User: A lone tryptophan lies on a β-strand of the bacterial ribosomal protein bS6 (small ribosomal subunit protein bS6), and a three-helix minibinder is posed against it. The surrounding site mixes greasy strand residues with several arginines and lysines. I have both sequences and some replacements to ask about.
Target, bS6: MIYTEYETIYILKPEVPEDIVRTLNEKVDGIIGRYEGHILIRDDWGKRKLAYPIQKNSKGHYLYVNYLGPSDLVLEVERNLRIEENLLRFLTVKLSEDVDVETKQQEAKERIARKAQAAAERESDDDYDDDLDDMDMDDDG
Starting binder: GSEERFRRMEARVKKVVLPGYEEDAENGLTVDQMAEKELLDILAVARENMSEEELARFMERLAAQ

Folding the sequences together gives this model.
Amino acid sequence: MIYTEYETIYILKPEVPEDIVRTLNEKVDGIIGRYEGHILIRDDWGKRKLAYPIQKNSKGHYLYVNYLGPSDLVLEVERNLRIEENLLRFLTVKLSEDVDVETKQQEAKERIARKAQAAAERESDDDYDDDLDDMDMDDDG
Amino acid sequence: GSEERFRRMEARVKKVVLPGYEEDAENGLTVDQMAEKELLDILAVARENMSEEELARFMERLAAQ
């Protein structure tokens, strides 16, 4: 089987309950599994304000999935997204053709680790590591 | 990456994607304006959540479609 790498970004109505989001993700995962594909990364990018309202929604819930599979897989994924009533928009990009699954899985693990490290560094900054700068006003002695 | 590289890729992506949202496909605001703002939203959110290398690949491939 020739594995092709895809990214799909899909935007849901902001009020969709977590259970329904999970059900949609499981449907997508089931399709990927049925085609012997592999999910590399699944991210929840959160709810964001839309610069242009879609179906009278001023916010959207952005979901990201990076996956491997045959080209028939992506067609089925998009067909199911197109009929999903809770979907506002989706966009799919074909990244690479004829990839090595194990190599891509390793690369994905490294990308996840780098994101977790970057997030941890930002939280450290938010723990008042800059309180000294705010206390510079106390140094006018 | 550089802001200049992002804007160059943005222009290429718009060239490919916006004609695919022809005005006869949707109602309301002009399809070009709606497609452009939606595309810019996706790119901005992707920029906040992807590394510069991941974003560049995403945009380059999108512009090649």

Advisor: That tryptophan is the target's W45. One caution covers everything below: the structures and the binding effects are all computed, and none has been measured. The starting binder is our first reference, and a variant replaces it only if it is predicted to bind better.

User: First, K37→V + R57→K + F58→E. In the binder, K37 on helix 2 lies against the target's Y52. On helix 3, R57 pairs with E5, hydrogen-bonds to S96 and touches L95, with K104's like charge nearby, while F58 covers I9 and V93. What happens to binding if we go with all three?

Advisor: It gets much weaker, by prediction, and the model finds no pose it can trust. F58→E may contribute, since it offers a charge to greasy I9 and V93, but the three replacements can't be separated. The reference stays.

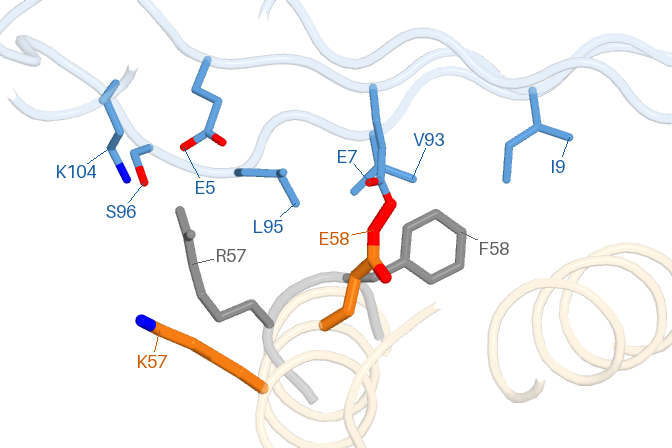
Binder replacements R57→K and F58→E, old side chains gray and new ones orange, near target residues (blue) including E5, I9, V93 and S96. Each close-up shows one of several predicted models, with close polar atoms joined by dashes; only those that persist from model to model count as bonds in the text.

User: Now A46→F alone. A46 is a small helix 2 residue resting on the target's W45. Is binding to the target diminished in the A46→F variant?

Advisor: Yes, severely diminished in the prediction, with no dependable pose left. Phenylalanine is far bulkier than alanine, so there is probably too little room for it beside W45. The reference is unchanged.

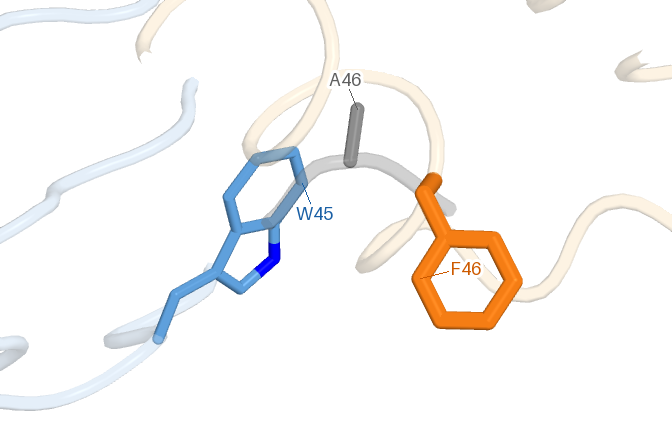
A46→F beside the target's W45, with the variant laid onto the earlier design's pose.

User: Next is D41→L + A46→Q + L62→F. The binder's D41, on helix 2, touches L50 and A51, and its side chain hydrogen-bonds to A51's backbone. A46 rests on W45, and L62 on helix 3 covers L91 and V93. Does this combination reduce binding to the target?

Advisor: Yes, it is expected to reduce it drastically, and no reliable pose emerges. Leucine can't make D41's hydrogen bond, which may be part of the cost, though nothing here isolates one replacement. We keep the same reference.

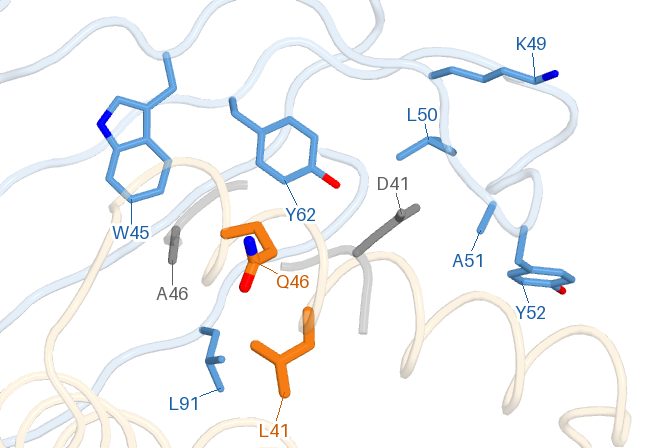
D41→L and A46→Q near target residues including W45, L50 and A51, with the variant laid onto the earlier design's pose.

User: Take L29→I + E38→L + L62→F. L29, in a binder loop, touches the target's Y52. E38 on helix 2 touches I54 and R89 and forms a salt bridge with R89. L62 covers L91 and V93. Predict the consequence for target engagement.

Advisor: Probably much stronger engagement. I29 and F62 keep their predecessors' partners, while L38 still touches R89 but gives up I54 and the salt bridge. Elsewhere, the binder's D24 now pairs with R89, Y21 touches R89 and F58 reaches L91, while I42 loses I11. D24 may make up for the charge lost at 38, but the gain belongs to the trio as a whole. This variant becomes the reference.

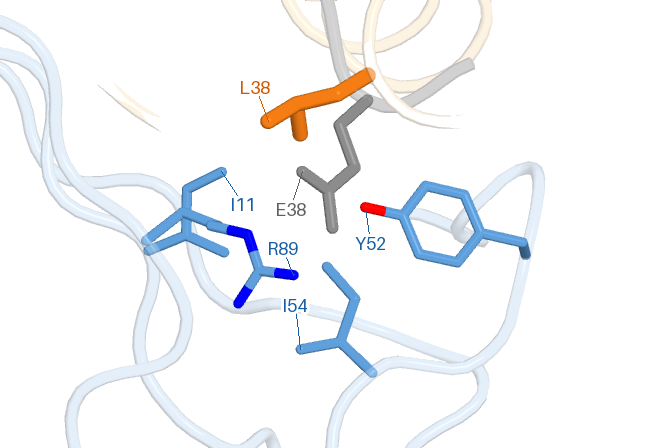
E38→L near the target's I11, Y52, I54 and R89.

User: On that new reference, D41→V alone. D41 still touches L50 and A51 and hydrogen-bonds to A51's backbone. Indicate whether D41→V raises, lowers, or preserves binding to the target.

Advisor: Lowers it, by a wide margin in the model. V41 touches only A51. New hydrogen bonds appear from R12 to T92's backbone, from D24 to Q55's backbone and from N49's backbone to K115, while Y21 leaves R89. Valine's side chain can't hydrogen-bond, and the new bonds apparently don't compensate. The variant is dropped.

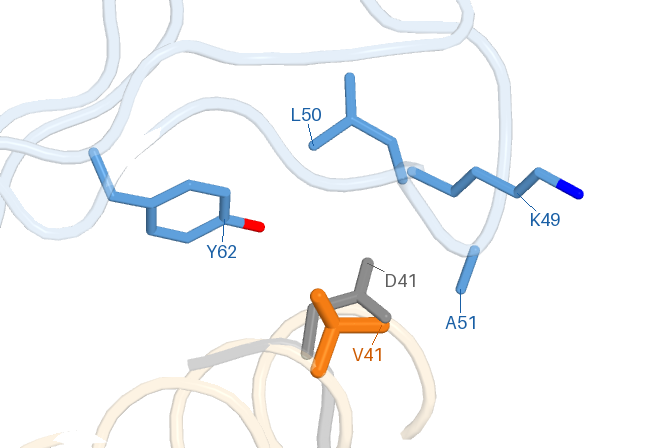
D41→V near the target's K49, L50, A51 and Y62.

User: What about D41→S + A46→L + E54→I? D41 and A46 have the contacts we've described, and E54 on helix 3 touches the target's R111 and forms a salt bridge with it. What happens to binding if we go with these?

Advisor: Binding is predicted to get far weaker, with no convincing pose. Serine is polar but uncharged, leucine is larger than alanine, and isoleucine can't pair with R111. Any of these could hurt, and the variant doesn't say which does. The reference stands.

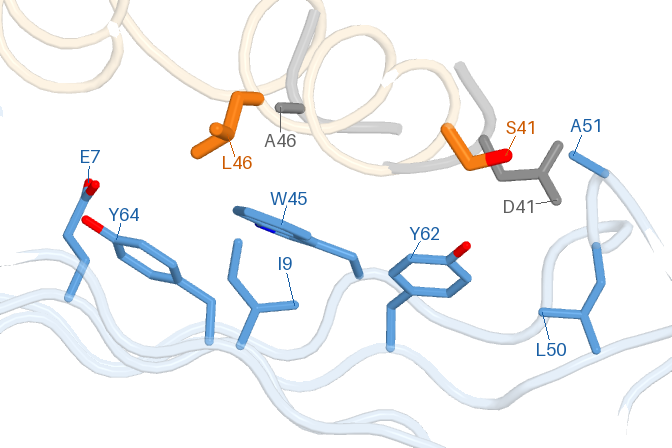
D41→S and A46→L near target residues including W45, L50 and A51.

User: Next, R12→K + F58→W. R12, on the binder's helix 1, has no steady target contact, while F58 covers I9, L91 and V93. Is binding to the target diminished in this variant?

Advisor: No; it is predicted to be enhanced. K12 still touches nothing steadily, and W58 keeps all three of F58's partners. V16 now touches R89, D24 hydrogen-bonds to Q55's backbone and N49's backbone bonds to K115, while Y21 loses R89 and R57 loses L95. Tryptophan's larger aromatic surface is the likelier source of the gain, though the pair was not split. This is the new reference.

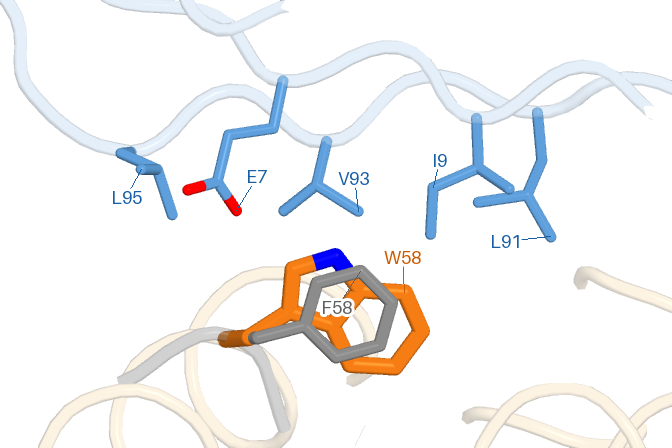
F58→W near target residues including I9, L91 and V93.

User: Then V16→R, on helix 1, where V16 touches the target's R89. Does V16→R reduce binding to the target?

Advisor: Yes, the model has it reducing binding. R16 makes only marginal contact with R82. V17 gains L91, Y21 gains R89 and Q65 touches K94, but D24 loses I54 and its bond to Q55's backbone, and Q65 loses its bond to T92's backbone. A positive side chain near R89 and R82 probably meets repulsion. The reference holds.

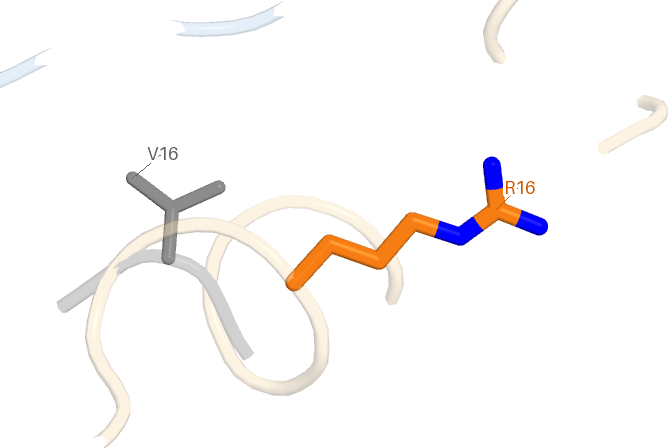
V16→R on helix 1, with the old binder laid onto the new pose and no target residue close enough to be drawn.

User: Try V16→Q + N49→F. V16 touches R89; N49, on helix 2, touches W45, and its backbone hydrogen-bonds to K115. Predict the consequence for target engagement.

Advisor: Probably no real change in engagement. Q16 has no steady contact, while F49 touches W45 and R48 without the backbone bond to K115. Extra aromatic surface on W45 may offset what is lost, but the pair can't be untangled. With no gain, the reference stays.

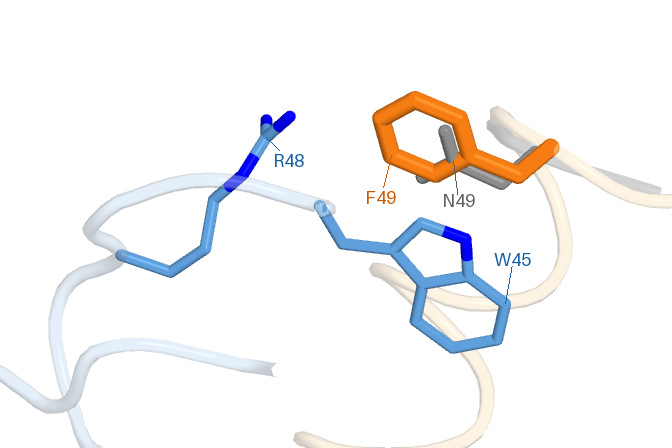
N49→F near the target's W45 and R48.

User: Consider M34→Y + R61→F. M34 on helix 2 touches the target's Y52. R61 on helix 3 touches L95, and its side chain hydrogen-bonds to L95's backbone. Indicate whether the pair raises, lowers, or preserves binding to the target.

Advisor: Lowers it heavily, according to the prediction, and no trustworthy pose remains. Phenylalanine can't replace R61's hydrogen bond, a plausible part of the loss, but M34→Y may matter too. The variant is set aside.

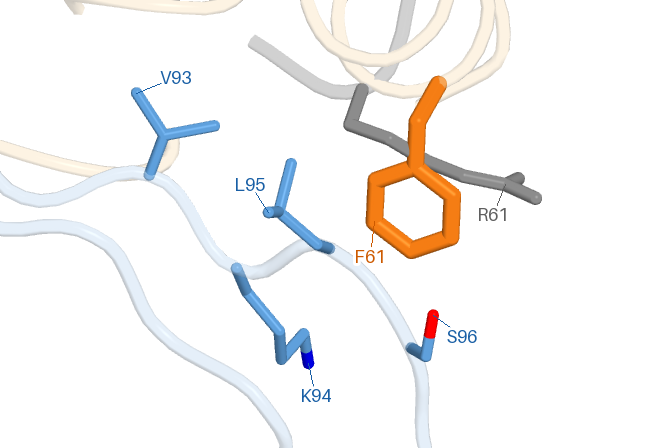
R61→F near the target's V93, K94, L95 and S96.

User: Now D24→Q + D41→W. D24, on helix 1, pairs with R89, touches I54, and bonds to Q55's backbone through its side chain and to Y52 through its own backbone. D41 keeps its place at L50 and A51. What happens to binding if we go with both?

Advisor: It is expected to get far weaker, and the pose can't be relied on. Both replacements remove a negative charge, and glutamine can't form a salt bridge with R89. How the damage divides between them is unknown. The reference remains.

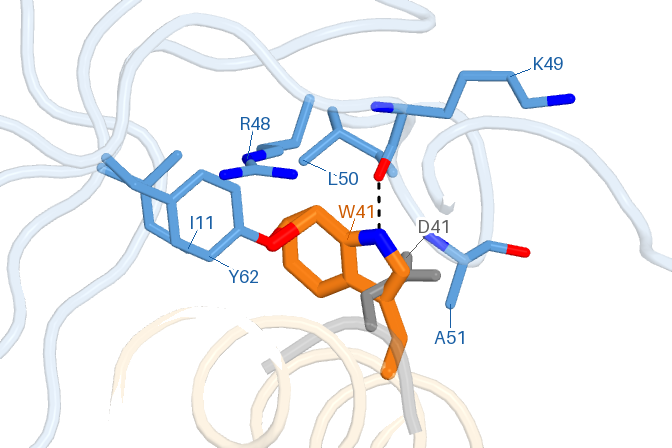
D41→W near target residues including R48, L50, A51 and Y62.

User: Back to position 46, with A46→W alone, the alanine still resting on the target's W45. Is binding to the target diminished in the A46→W variant?

Advisor: Yes, greatly diminished in the model, which no longer offers a sound pose. As with A46→F, a large ring probably doesn't fit where alanine does. We return to the reference.

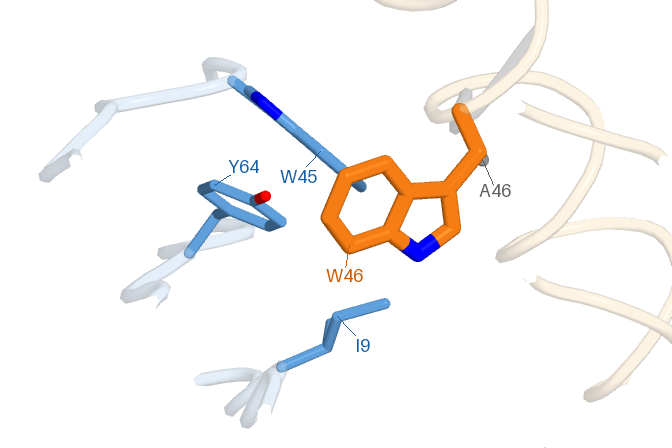
A46→W near the target's I9, W45 and Y64, with the variant laid onto the earlier design's pose.

User: And Y21→L? In the current reference, Y21 on helix 1 has no steady contact with the target. Does Y21→L reduce binding to the target?

Advisor: Yes, it is predicted to reduce it. L21 makes no steady contact either, so the contacts don't explain the loss. The reference is kept.

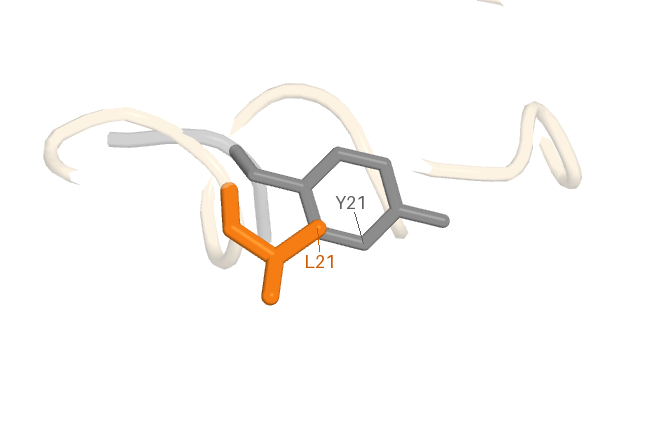
Y21→L on helix 1, with no target residue close enough to be drawn.

User: Position 38 again, with L38→K. The leucine touches the target's R89. Predict the consequence of L38→K for target engagement.

Advisor: Probably much weaker engagement, with no pose to trust. Lysine places a positive charge near R89, so repulsion is a reasonable inference. L38 stays in the reference.

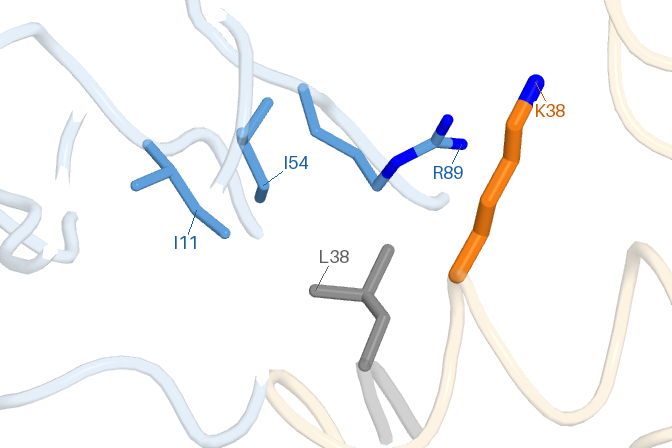
L38→K near the target's I11, I54 and R89.

User: Same position, L38→F. Indicate whether it raises, lowers, or preserves binding to the target.

Advisor: Raises it, by the model's estimate. F38 touches I11 as well as R89. V17 also gains R89 and R61 gains a bond to K94's backbone, while M50 loses Y64. The larger, still apolar ring probably covers more of the site. L38→F is carried forward as the new reference.

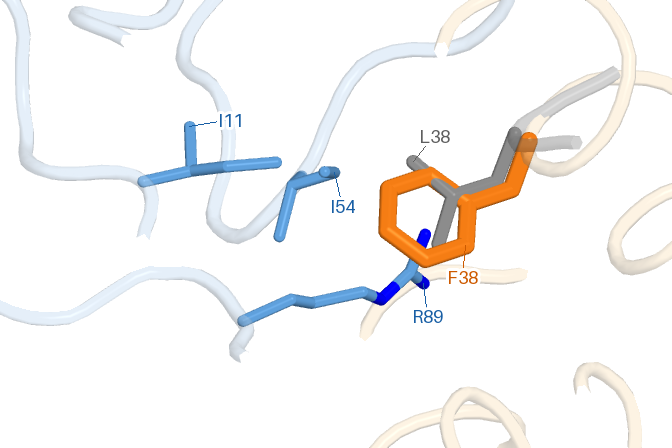
L38→F near the target's I11, I54 and R89.

User: On this reference, V17→A. V17, on helix 1, touches the target's R89. What happens to binding if we go with V17→A?

Advisor: Binding is predicted to get much weaker. A17 only grazes R89 and F90. Y21 gains R89 and I42 gains I9 and Y62, but V16 loses R89, and D24 loses I54 and its backbone bond to Y52. Alanine probably offers too little apolar surface here. The reference is unchanged.

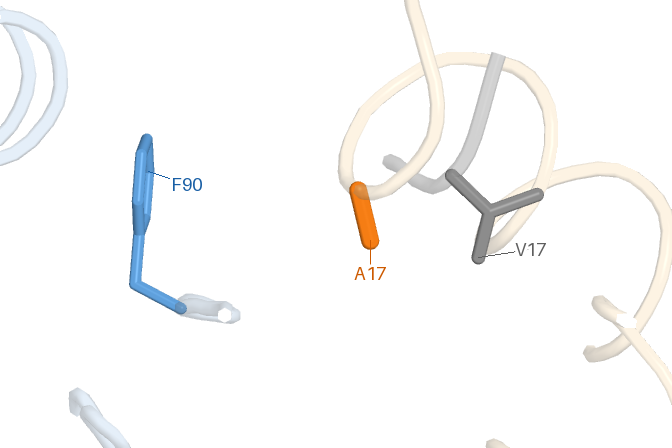
V17→A near the target's F90, with the old binder laid onto the new pose.

User: How about E48→W? E48, on helix 2, forms a salt bridge with the target's R48. Is binding to the target diminished in the E48→W variant?

Advisor: Yes, diminished, in the prediction. W48 finds no steady contact. M50 gains Y64, while V17 loses R89 and K37 loses Y52. Tryptophan has no charge to pair with R48, which probably accounts for some of the drop. E48 stays.

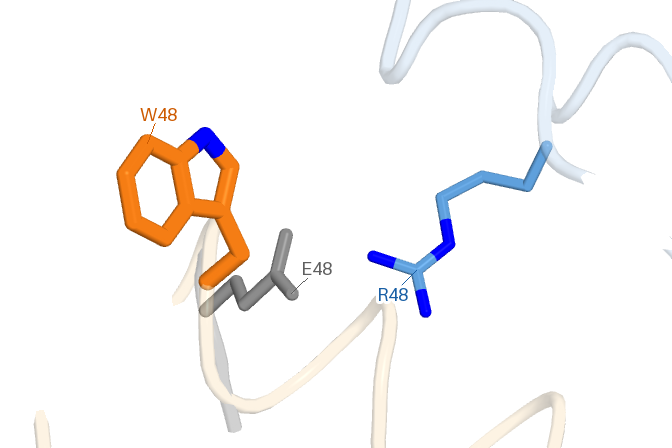
E48→W near the target's R48.

User: Next, V45→Q. V45, on helix 2, touches the target's W45, R48 and Y62. Does V45→Q reduce binding to the target?

Advisor: Yes, the model expects a large reduction. Q45 keeps all three partners and even hydrogen-bonds to R48. I42 gains I9 and Q65 gains V93, but V17 loses R89, and D24 and E26 lose their backbone bonds to Y52. A polar side chain may suit the aromatic surface poorly, though the contacts at 45 alone wouldn't foretell so large a loss. V45 is retained.

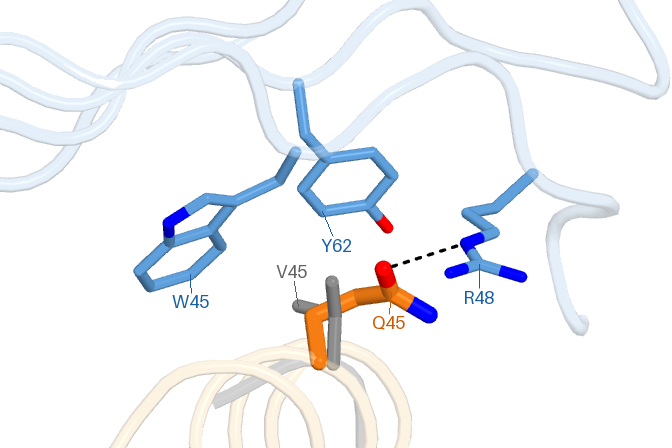
V45→Q near the target's W45, R48 and Y62.

User: And F38→Q + R61→F? F38 touches I11 and R89; R61 touches L95 and bonds to the backbones of K94 and L95. Predict the consequence for target engagement.

Advisor: Probably much weaker engagement, again without a credible pose. Glutamine gives up the apolar ring and phenylalanine gives up the hydrogen bonds, but the two losses can't be told apart. The reference stays as it was.

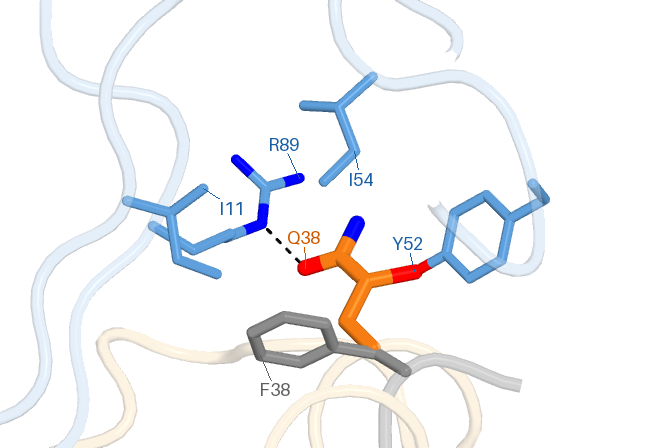
F38→Q near the target's I11, Y52, I54 and R89.

User: So which design comes out best overall?

Advisor: The L38→F variant. Relative to the starting binder it carries R12→K, L29→I, E38→F, F58→W and L62→F, and it is predicted to bind far better.
Best binder: GSEERFRRMEAKVKKVVLPGYEEDAENGITVDQMAEKFLLDILAVARENMSEEELARWMERFAAQ

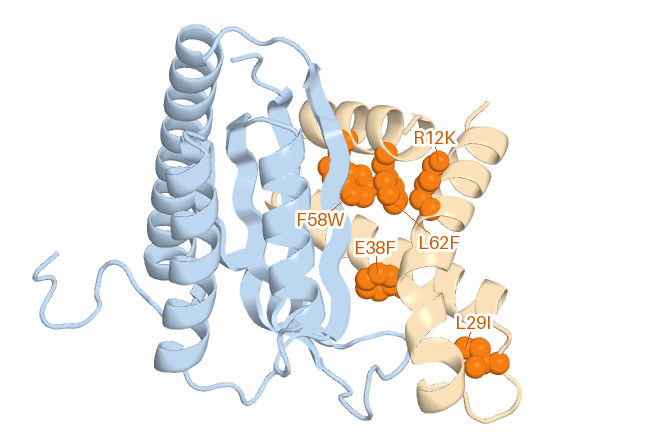
The whole final complex, target pale blue and binder pale orange, with the side chains that differ from the start as orange spheres.

User: What does this target want from a binder, then?

Advisor: The predictions favor apolar side chains over its greasy strands, ideally aromatic ones at binder positions 38 and 58. F38 covers I11 and R89, and W58 covers I9, L91 and V93. F62 fits beside them, though it arrived with other replacements. V45 should stay apolar against W45 and Y62.

Around the target's R89, the predictions favor V17 and an acid at D24, although D24 was only tested alongside D41→W. Avoid positive charge here: V16→R and L38→K both lose. Neutral glutamine at 16 seems tolerable, but only as seen together with N49→F.

Position 46 should stay small beside W45, since both aromatic replacements fail on their own. D41 should stay aspartate for A51's backbone: valine alone is costly, and every other replacement there sits in a losing combination. E48 suits R48, and E54 probably suits R111 and R114, though E54 was never tested alone.

On helix 3, keeping R57 near E5 and S96, and R61 at the K94 and L95 backbones, looks prudent, but neither was isolated. Y21 is worth keeping too, for reasons the contacts don't reveal.